# Tuning a nanobody against Putative Immunity protein 63

The target is Putative Immunity protein 63, from Marinoscillum (possibly one domain of it): MTIEEVQNEMRRMAQLIGAKSDQLPTVCRLQGGGRPNINISDDGLLSYEAYERGLQVFCYTFTDLEELMYHTFQHVVPAMASAHAMEMDPSGQDFHKHFLIKKIELMSRIKPEWGQRVEDEYNQAPY

The starting nanobody, numbered sequentially rather than by an antibody scheme: QVQLQESGGGLVQAGGSLRLSCAASGRTSNILSDGWFRQAPGKEREFVAAIHRIFNSTNYADSVKGRFTISRDNAKNTVYLQMNSLKPEDTAVYYCAAILRQGRRGHDLYWGQGTQVTVSS

The two are predicted to dock like this:
């Protein structure tokens, strides 16, 4: 798995939902400041990570590009969905429903099964 | 819990500028995005602008694009709305909002108390 392969797939998916480059993580270009970065180890392990002031804020690892992309867009899509949900329900009483519906719609544009996966995960969330 | 406090509102002539501030306190690490809304007398509250905490990506209502700028100071936990080229139709109470996770319901909105902006002709 090369840097270029990861970048191309992420950009292809981003175009399907209209996400801009500043709404995406970097790839093997850690910037710090909390901005997410995708890293590829020498043995091909993929990570989704962030650092702030030199300290690791989080790090999630993946062996499968599809799982990495799902996780990535579960971080990207909420920003787009939140703006939509704020516009659709300014009172805020049903914000959570509009937010969820829009997340499902955007993820479905990338892959229909990802929209279903988001909905299933919501319905199975623990108390 | 999170508390949001707006400031910077006031009376300004058309064509003028104002900068609104929204200070967040409490459990602010859970905030996903910050936003600004406004409500004019007799109208429904409407979206103005939003900024994502991780990516700093921004979104604006069409009515304010090119005139308003949302920004954030992470060190101060403060979100700003720079409002330029103000028009009488921008007159409204401006509300700060934050998106937080709320248990089973997932992410939802928290609101500030509002600050009045009045633009005279």
């Amino acid at each position: 798995m090369t840097i270029e392969e990861v970048q191309n797939e992420m950009r292809r998916m981003a175009q399907l939902i209209g996400a801009k480059s500043d709404q995406l993580p970097t790839v093997c270009r850690l910037q710090g400041g909390g901005r997410p970065n995708i890293n590829i180890s020498d043995d091909g392990l993929l990570s989704y990570e962030a650092y702030e002031r030199g300290l690791q804020v989080f790090c999630y690892t993946f062996t499968d590009l599809e799982e990495l992309m799902y996780h990535t867009f579960q971080h990207v899509v909420p920003a787009m969905a939140s703006a939509h949900a704020m516009e659709m329900d300014p009172s805020g009483q049903d914000f959570h429903k509009h937010f969820l519906i829009k997340k499902i719609e955007l993820m479905s544009r990338i892959k229909p099964e990802w929209g279903q996966r988001v909905e299933d995960e919501y319905n199975q969330a623990p108390y | 819990q999170v508390q949001l406090q707006e400031s910077g509102g006031g009376l300004v002539q058309a064509g003028g500028s104002l900068r609104l501030s929204c200070a967040a306190s409490g459990r602010t690490s859970n905030i996903l995005s910050d936003g600004w809304f406004r409500q004019a007398p007799g109208k429904e509250r409407e979206f103005v602008a939003a900024i994502h905490r991780i990516f700093n990506s921004t979104n604006y209502a069409d009515s304010v694009k090119g005139r308003f700028t949302i920004s954030r100071d992470n060190a101060k936990n403060t979100v700003y709305l720079q409002m330029n080229s103000l028009k009488p139709e921008d007159t409204a109470v401006y509300y700060c909002a934050a998106i937080l996770r709320q248990g089973r319901r997932g992410h939802d909105l928290y609101w500030g108390q509002g600050t009045q902006v009045t633009v005279s002709s």

All structures and outcomes here are computed predictions, plausible but untested by experiment.

## The CDR2 and CDR3 loops

In the binder's CDR3, R105 hydrogen-bonds to target H96, and H107 rests on target F99. Do R105→G and H107→Y tend to improve or spoil binding?

Prediction: they spoil it badly. The model cannot place the binder reliably. Losing arginine's hydrogen bond may matter, but neither swap is tested alone.

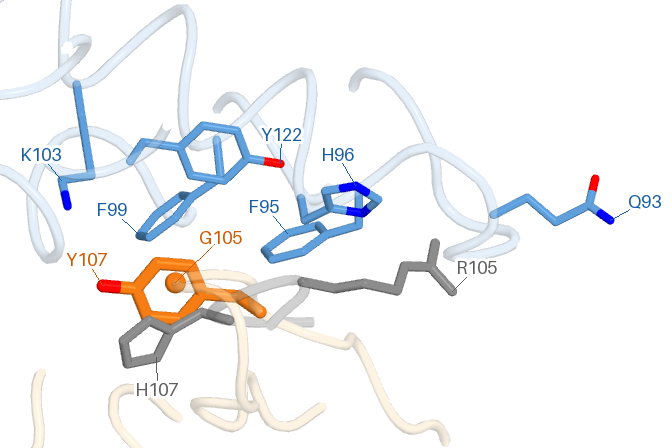
H107→Y and R105→G near target H96 and F99, with old side chains gray, new ones orange and target residues blue. In every panel, a dashed line is a polar contact in that particular model; the text goes by what most predictions agree on, which may be fewer bonds.

CDR2's F55 nestles among target Q23, L24, P25, P36, H75 and V76, while CDR3's D108 grazes target G92, F95 and H96. Do F55→T and D108→W affect binding at all?

Prediction: yes, they weaken it greatly. No dependable pose emerges. Small, polar threonine probably cannot fill the ring's largely nonpolar pocket.

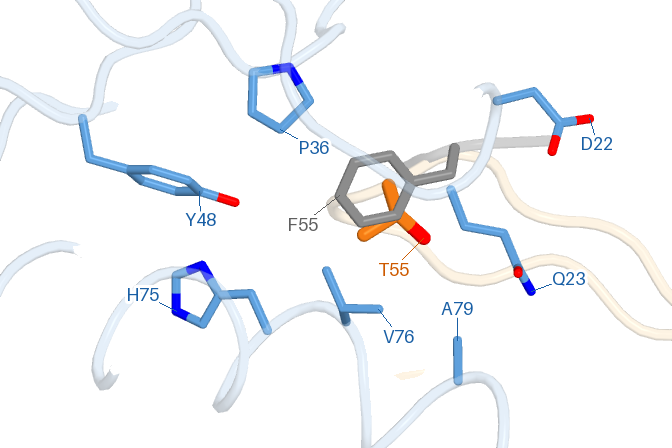
F55→T near target P36, H75 and V76.

At those same positions, is the binder worse than the parent sequence after F55→V and D108→E?

Prediction: yes, much worse, with its placement uncertain. Glutamate keeps the charge at 108, so suspicion falls on the smaller valine.

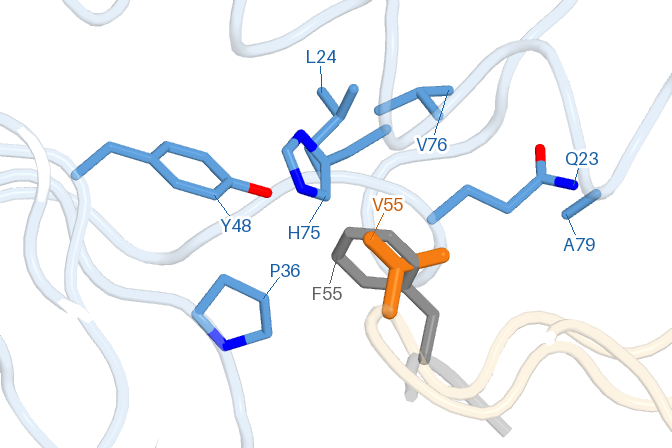
F55→V near target L24, P36 and V76.

CDR1's D34 has no steady partner. In CDR3, R104 hydrogen-bonds to target Y127, and L109 lies against target M86 and F95. Do D34→E, R104→E, D108→R and L109→I improve binding, or are they a liability?

Prediction: a serious liability. There is no reliable pose to show which swap is responsible.

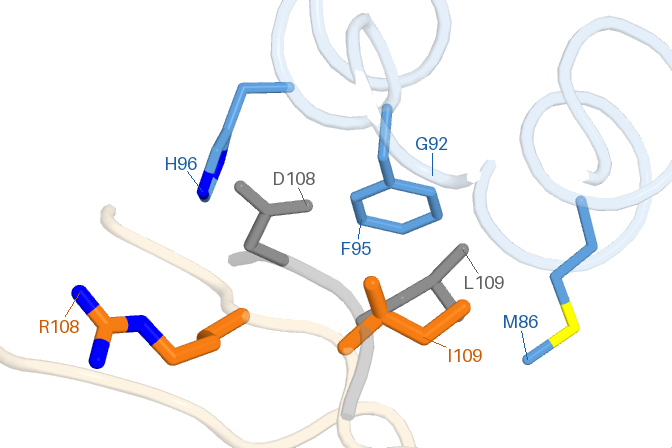
L109→I and D108→R near target M86 and F95.

CDR2's S57 touches target Q23. Is a design pairing S57→T with R104→L, D108→L and L109→F, on the side facing target Y127 and F95, worth pursuing?

Prediction: no, it binds far worse. The binder finds no settled position, so extra hydrophobic bulk is apparently not enough.

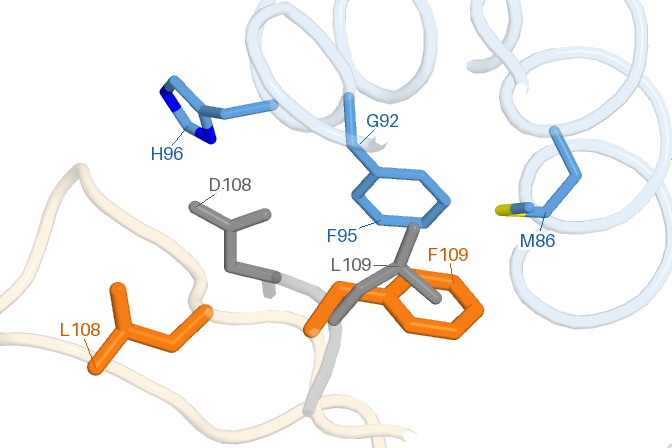
L109→F and D108→L near target M86, F95 and H96.

CDR2's H52 sits against target A79, close to the contacts made by F55 and S57. Up, down or flat: binding after H52→K, F55→W, S57→E and R105→E?

Prediction: sharply down. The pose is unresolved. Tryptophan may crowd the pocket, though the charge changes could also be to blame.

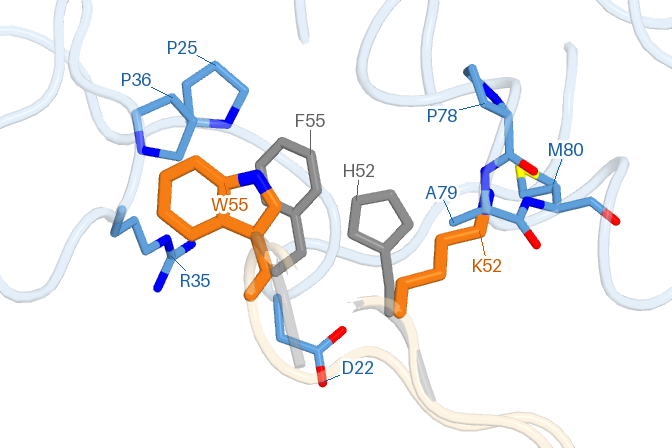
F55→W and H52→K near target P36 and A79, overlaid on the parent's pose.

CDR2's I54 touches target P36, and CDR3's I99 meets target S82, M86 and F95. Do I54→S, I99→M, R104→Q and D108→I tend to help or hurt?

Prediction: they hurt binding. S54 only brushes the target, M99 trades target M86 for F99, Q104 loses the hydrogen bond to target Y127, and I108 has no steady contact. Binder L32 also leaves target P78 and F99. These losses seem to outweigh new hydrogen bonds from binder S33 and H52 to target S82.

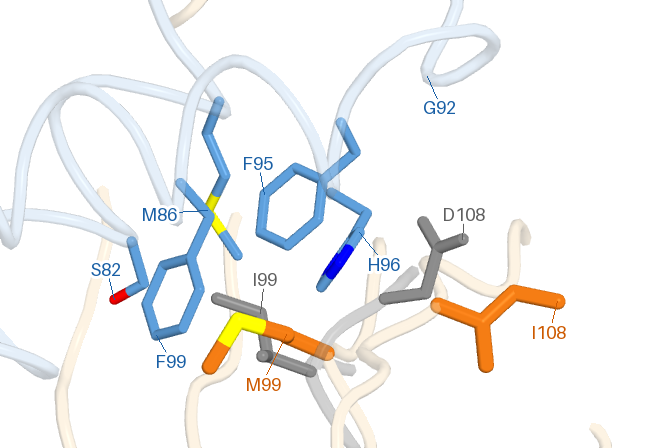
I99→M and D108→I near target S82, F95 and F99.

Does F55→I alone, in the pocket around target P36 and V76, do anything to binding?

Prediction: yes, it weakens it severely, leaving no trustworthy pose. Isoleucine is also hydrophobic, so the pocket probably needs phenylalanine's size and flat shape.

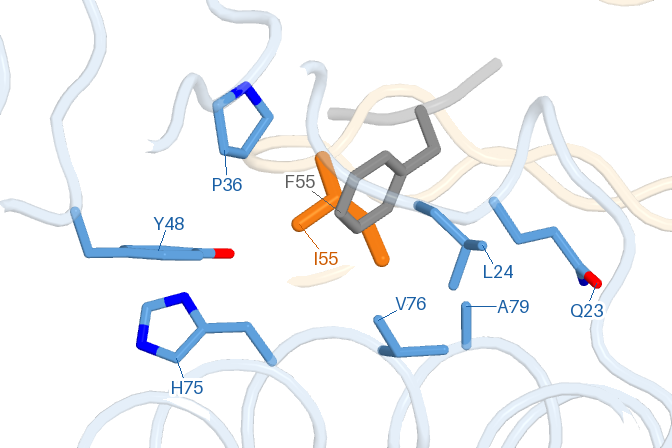
F55→I near target P36, H75 and V76.

Binder H52, I54 and R105 contact target A79, P36 and H96 respectively, while D108 sits at the fringe. Is the binder worse after H52→D, I54→L, R105→Q and D108→R?

Prediction: no, it binds far better, and this design becomes the parent. D52 stays on target A79, L54 adds target F58 and H75, and R108 only skims target F95. Q105 hydrogen-bonds to target Q74, K103 and E121 and lies along V118 and Y122. Its amide can both donate and accept hydrogen bonds, which may suit this mixed-charge patch, but the gain belongs to the swaps together.

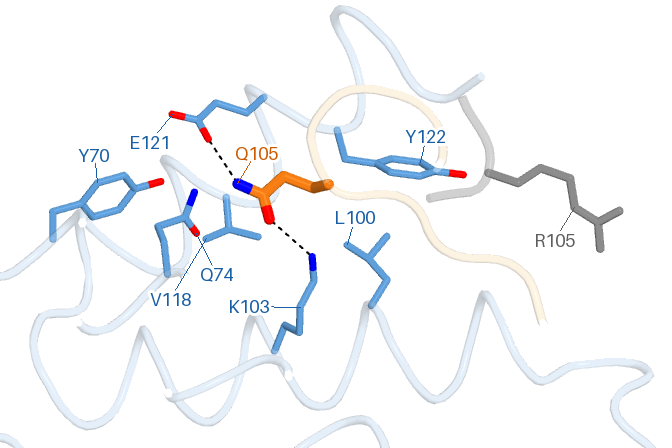
R105→Q near target Q74, K103 and E121, with the old binder overlaid on the new pose.

CDR1's G35 grazes target M86, and S57 grazes target D22 and Q23. F55 occupies its pocket, and I99 touches target S82, M86, F95 and F99. Are G35→S, F55→W, S57→G and I99→M an improvement or a liability?

Prediction: a major liability for binding. As in the earlier design with W55, the model cannot settle on a pose.

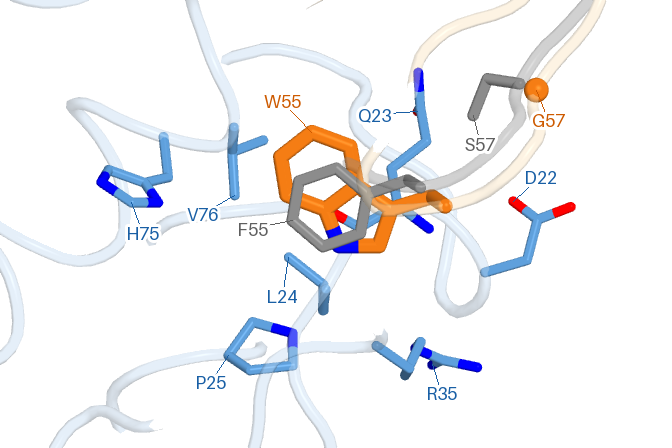
F55→W and S57→G near target Q23, P25 and V76.

Binder Q105 holds those hydrogen bonds to target Q74, K103 and E121. Is Q105→G worth pursuing?

Prediction: no, it binds worse. Glycine merely brushes target Y122, A125 and Y127, and neighboring binder R104 loses a salt bridge to target E121. Glutamine probably helps anchor the loop in this parent.

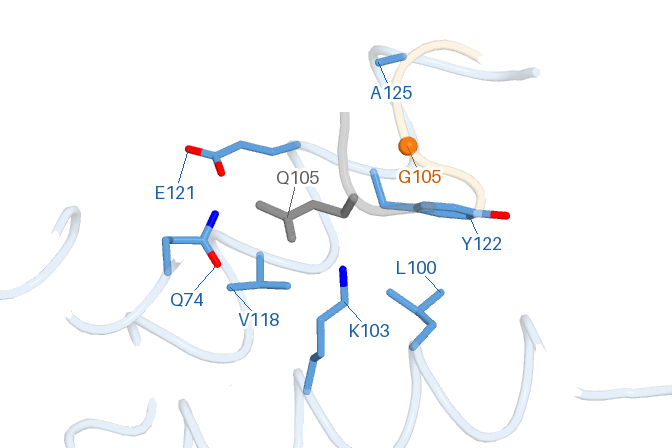
Q105→G near target Q74, K103 and E121.

F55 lies against target P36 and V76, while CDR3's G103 skims target A125, P126 and Y127. Up, down or flat after F55→S and G103→R?

Prediction: binding goes far down. No convincing complex forms, plausibly because serine leaves the pocket mostly empty.

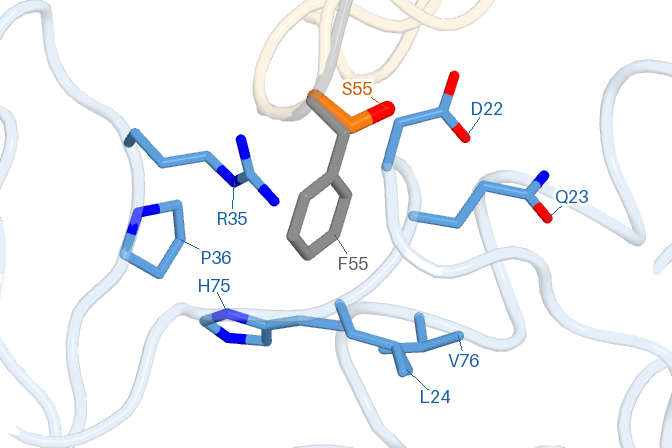
F55→S near target P36 and V76, overlaid on the parent's pose.

## Around the target's helical face

Binder I99 spans target S82, M86, F95 and F99, and H107 touches target F99 and K103. Do I99→V and H107→Y tend to improve or spoil binding?

Prediction: they improve it, and both carry forward. V99 keeps target F95, Y107 rests on target F99, and binder L32 regains its contact there. A smaller residue beside a larger ring may fit better, though the contacts alone do not explain the gain. Y107 also appeared in the first design, so its context evidently matters.

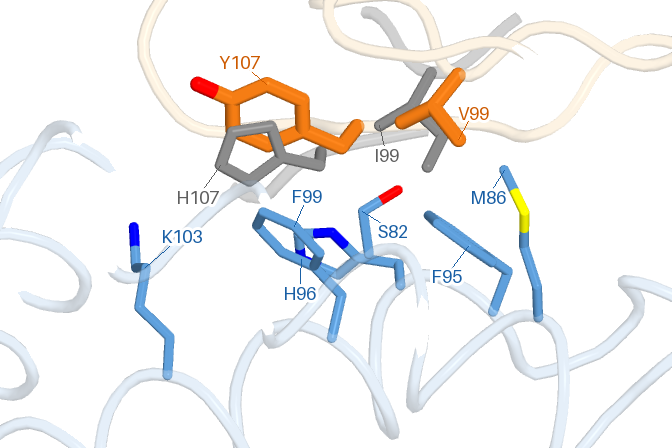
I99→V and H107→Y near target F95 and F99.

Binder D52, F55, S57 and Y107 touch target A79, P36, Q23 and F99 respectively. Do D52→F, F55→Y, S57→T and Y107→L change binding?

Prediction: yes, they weaken it drastically, and the pose becomes uncertain. Even tyrosine's added hydroxyl may be unwelcome at 55, but the other swaps cloud that reading.

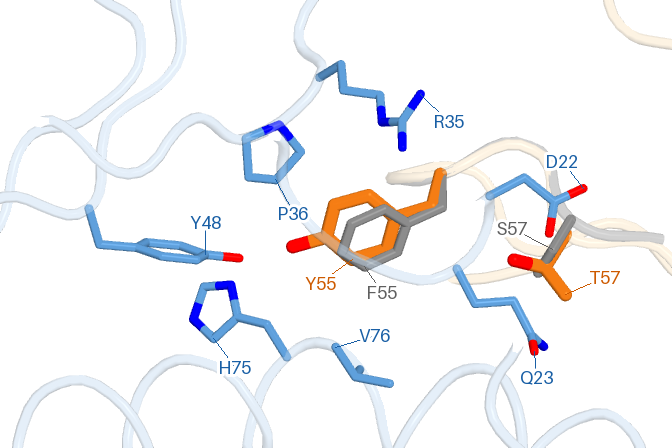
F55→Y and S57→T near target Q23, P36 and H75, overlaid on the parent's pose.

CDR2's N56 has no steady contact, and Q105 now leans on target Y122 and A125. Is the binder worse after N56→G and Q105→G?

Prediction: no, it binds about the same, and the parent stays. G56 remains clear of the target, while G105 grazes target H96 and Y122. Glutamine lacks its earlier hydrogen bonds in this parent, which may make it cheaper to lose.

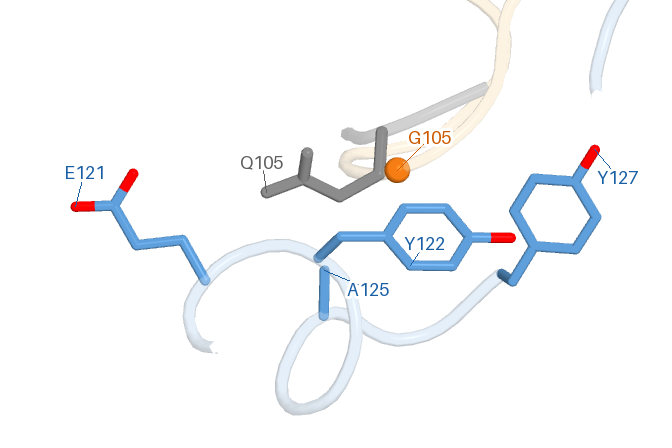
Q105→G near target Y122 and A125.

CDR1's S33 hydrogen-bonds to target S82, and D34 grazes target M86. Binder L54 touches target P36 and H75, and L109 touches target F95. Are S33→R, D34→N, L54→F and L109→I a help or a liability?

Prediction: a large liability for binding. R33 hydrogen-bonds to target A79's backbone, F54 adds target F58, I109 adds target M86 and G92, and N34 changes little. However, binder F47 and A50 lose target M86, and L32 loses target F99. The bulkier residues may pry these surfaces apart.

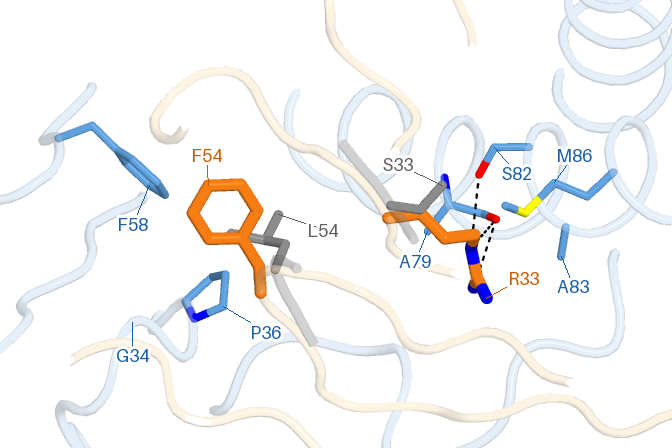
L54→F and S33→R near target F58, A79 and M86.

Binder D52 sits against target A79. Is D52→S worth pursuing?

Prediction: yes, it binds better and is kept. Serine hardly touches A79, but binder F55 regains target H75, S57 reaches target D22, and Y107's backbone hydrogen-bonds to target H96. Removing a charge beside a nonpolar alanine may let the binder settle more snugly.

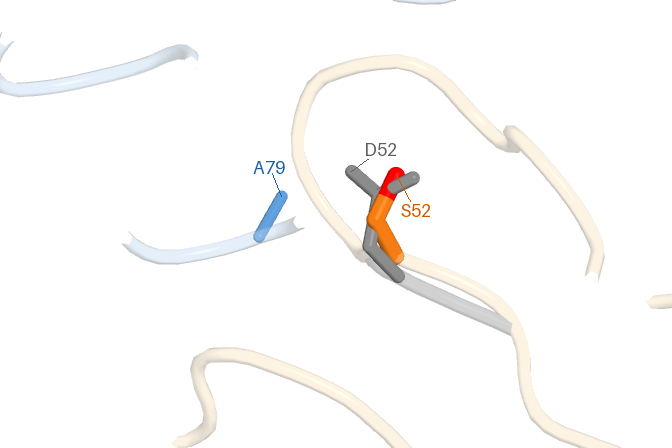
D52→S beside target A79.

## What this target wants

That last design is the best overall, predicted to bind far better than the start. It carries H52→S, I54→L, I99→V, R105→Q, H107→Y and D108→R.

Its sequence: QVQLQESGGGLVQAGGSLRLSCAASGRTSNILSDGWFRQAPGKEREFVAAISRLFNSTNYADSVKGRFTISRDNAKNTVYLQMNSLKPEDTAVYYCAAVLRQGRQGYRLYWGQGTQVTVSS

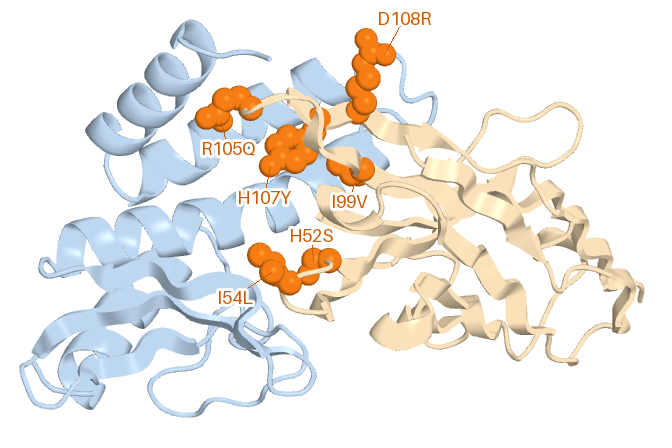
The final complex, with the target pale blue, the binder pale orange and changed side chains as orange spheres.

Above all, the predictions favor phenylalanine at binder position 55, in the pocket around target P36, H75 and V76. Every design replacing it fares far worse, although only isoleucine is tested alone. Nearby, they favor a small, neutral residue at 52 and, less certainly, leucine at 54.

Across the target's helices, the favored design places binder V99 and L109 on target F95, and L32 and Y107 on target F99. Framework F37, R45, F47 and W111, never varied here, cover target M86, E87 and P90. Binder S33 and Q105 supply hydrogen bonds to target S82 and K103, though glutamine's value depends on context.

The predictions argue against replacing F55 or keeping aspartate at 52, and they caution against added bulk that gains contacts locally while loosening the packing on target M86 and F99.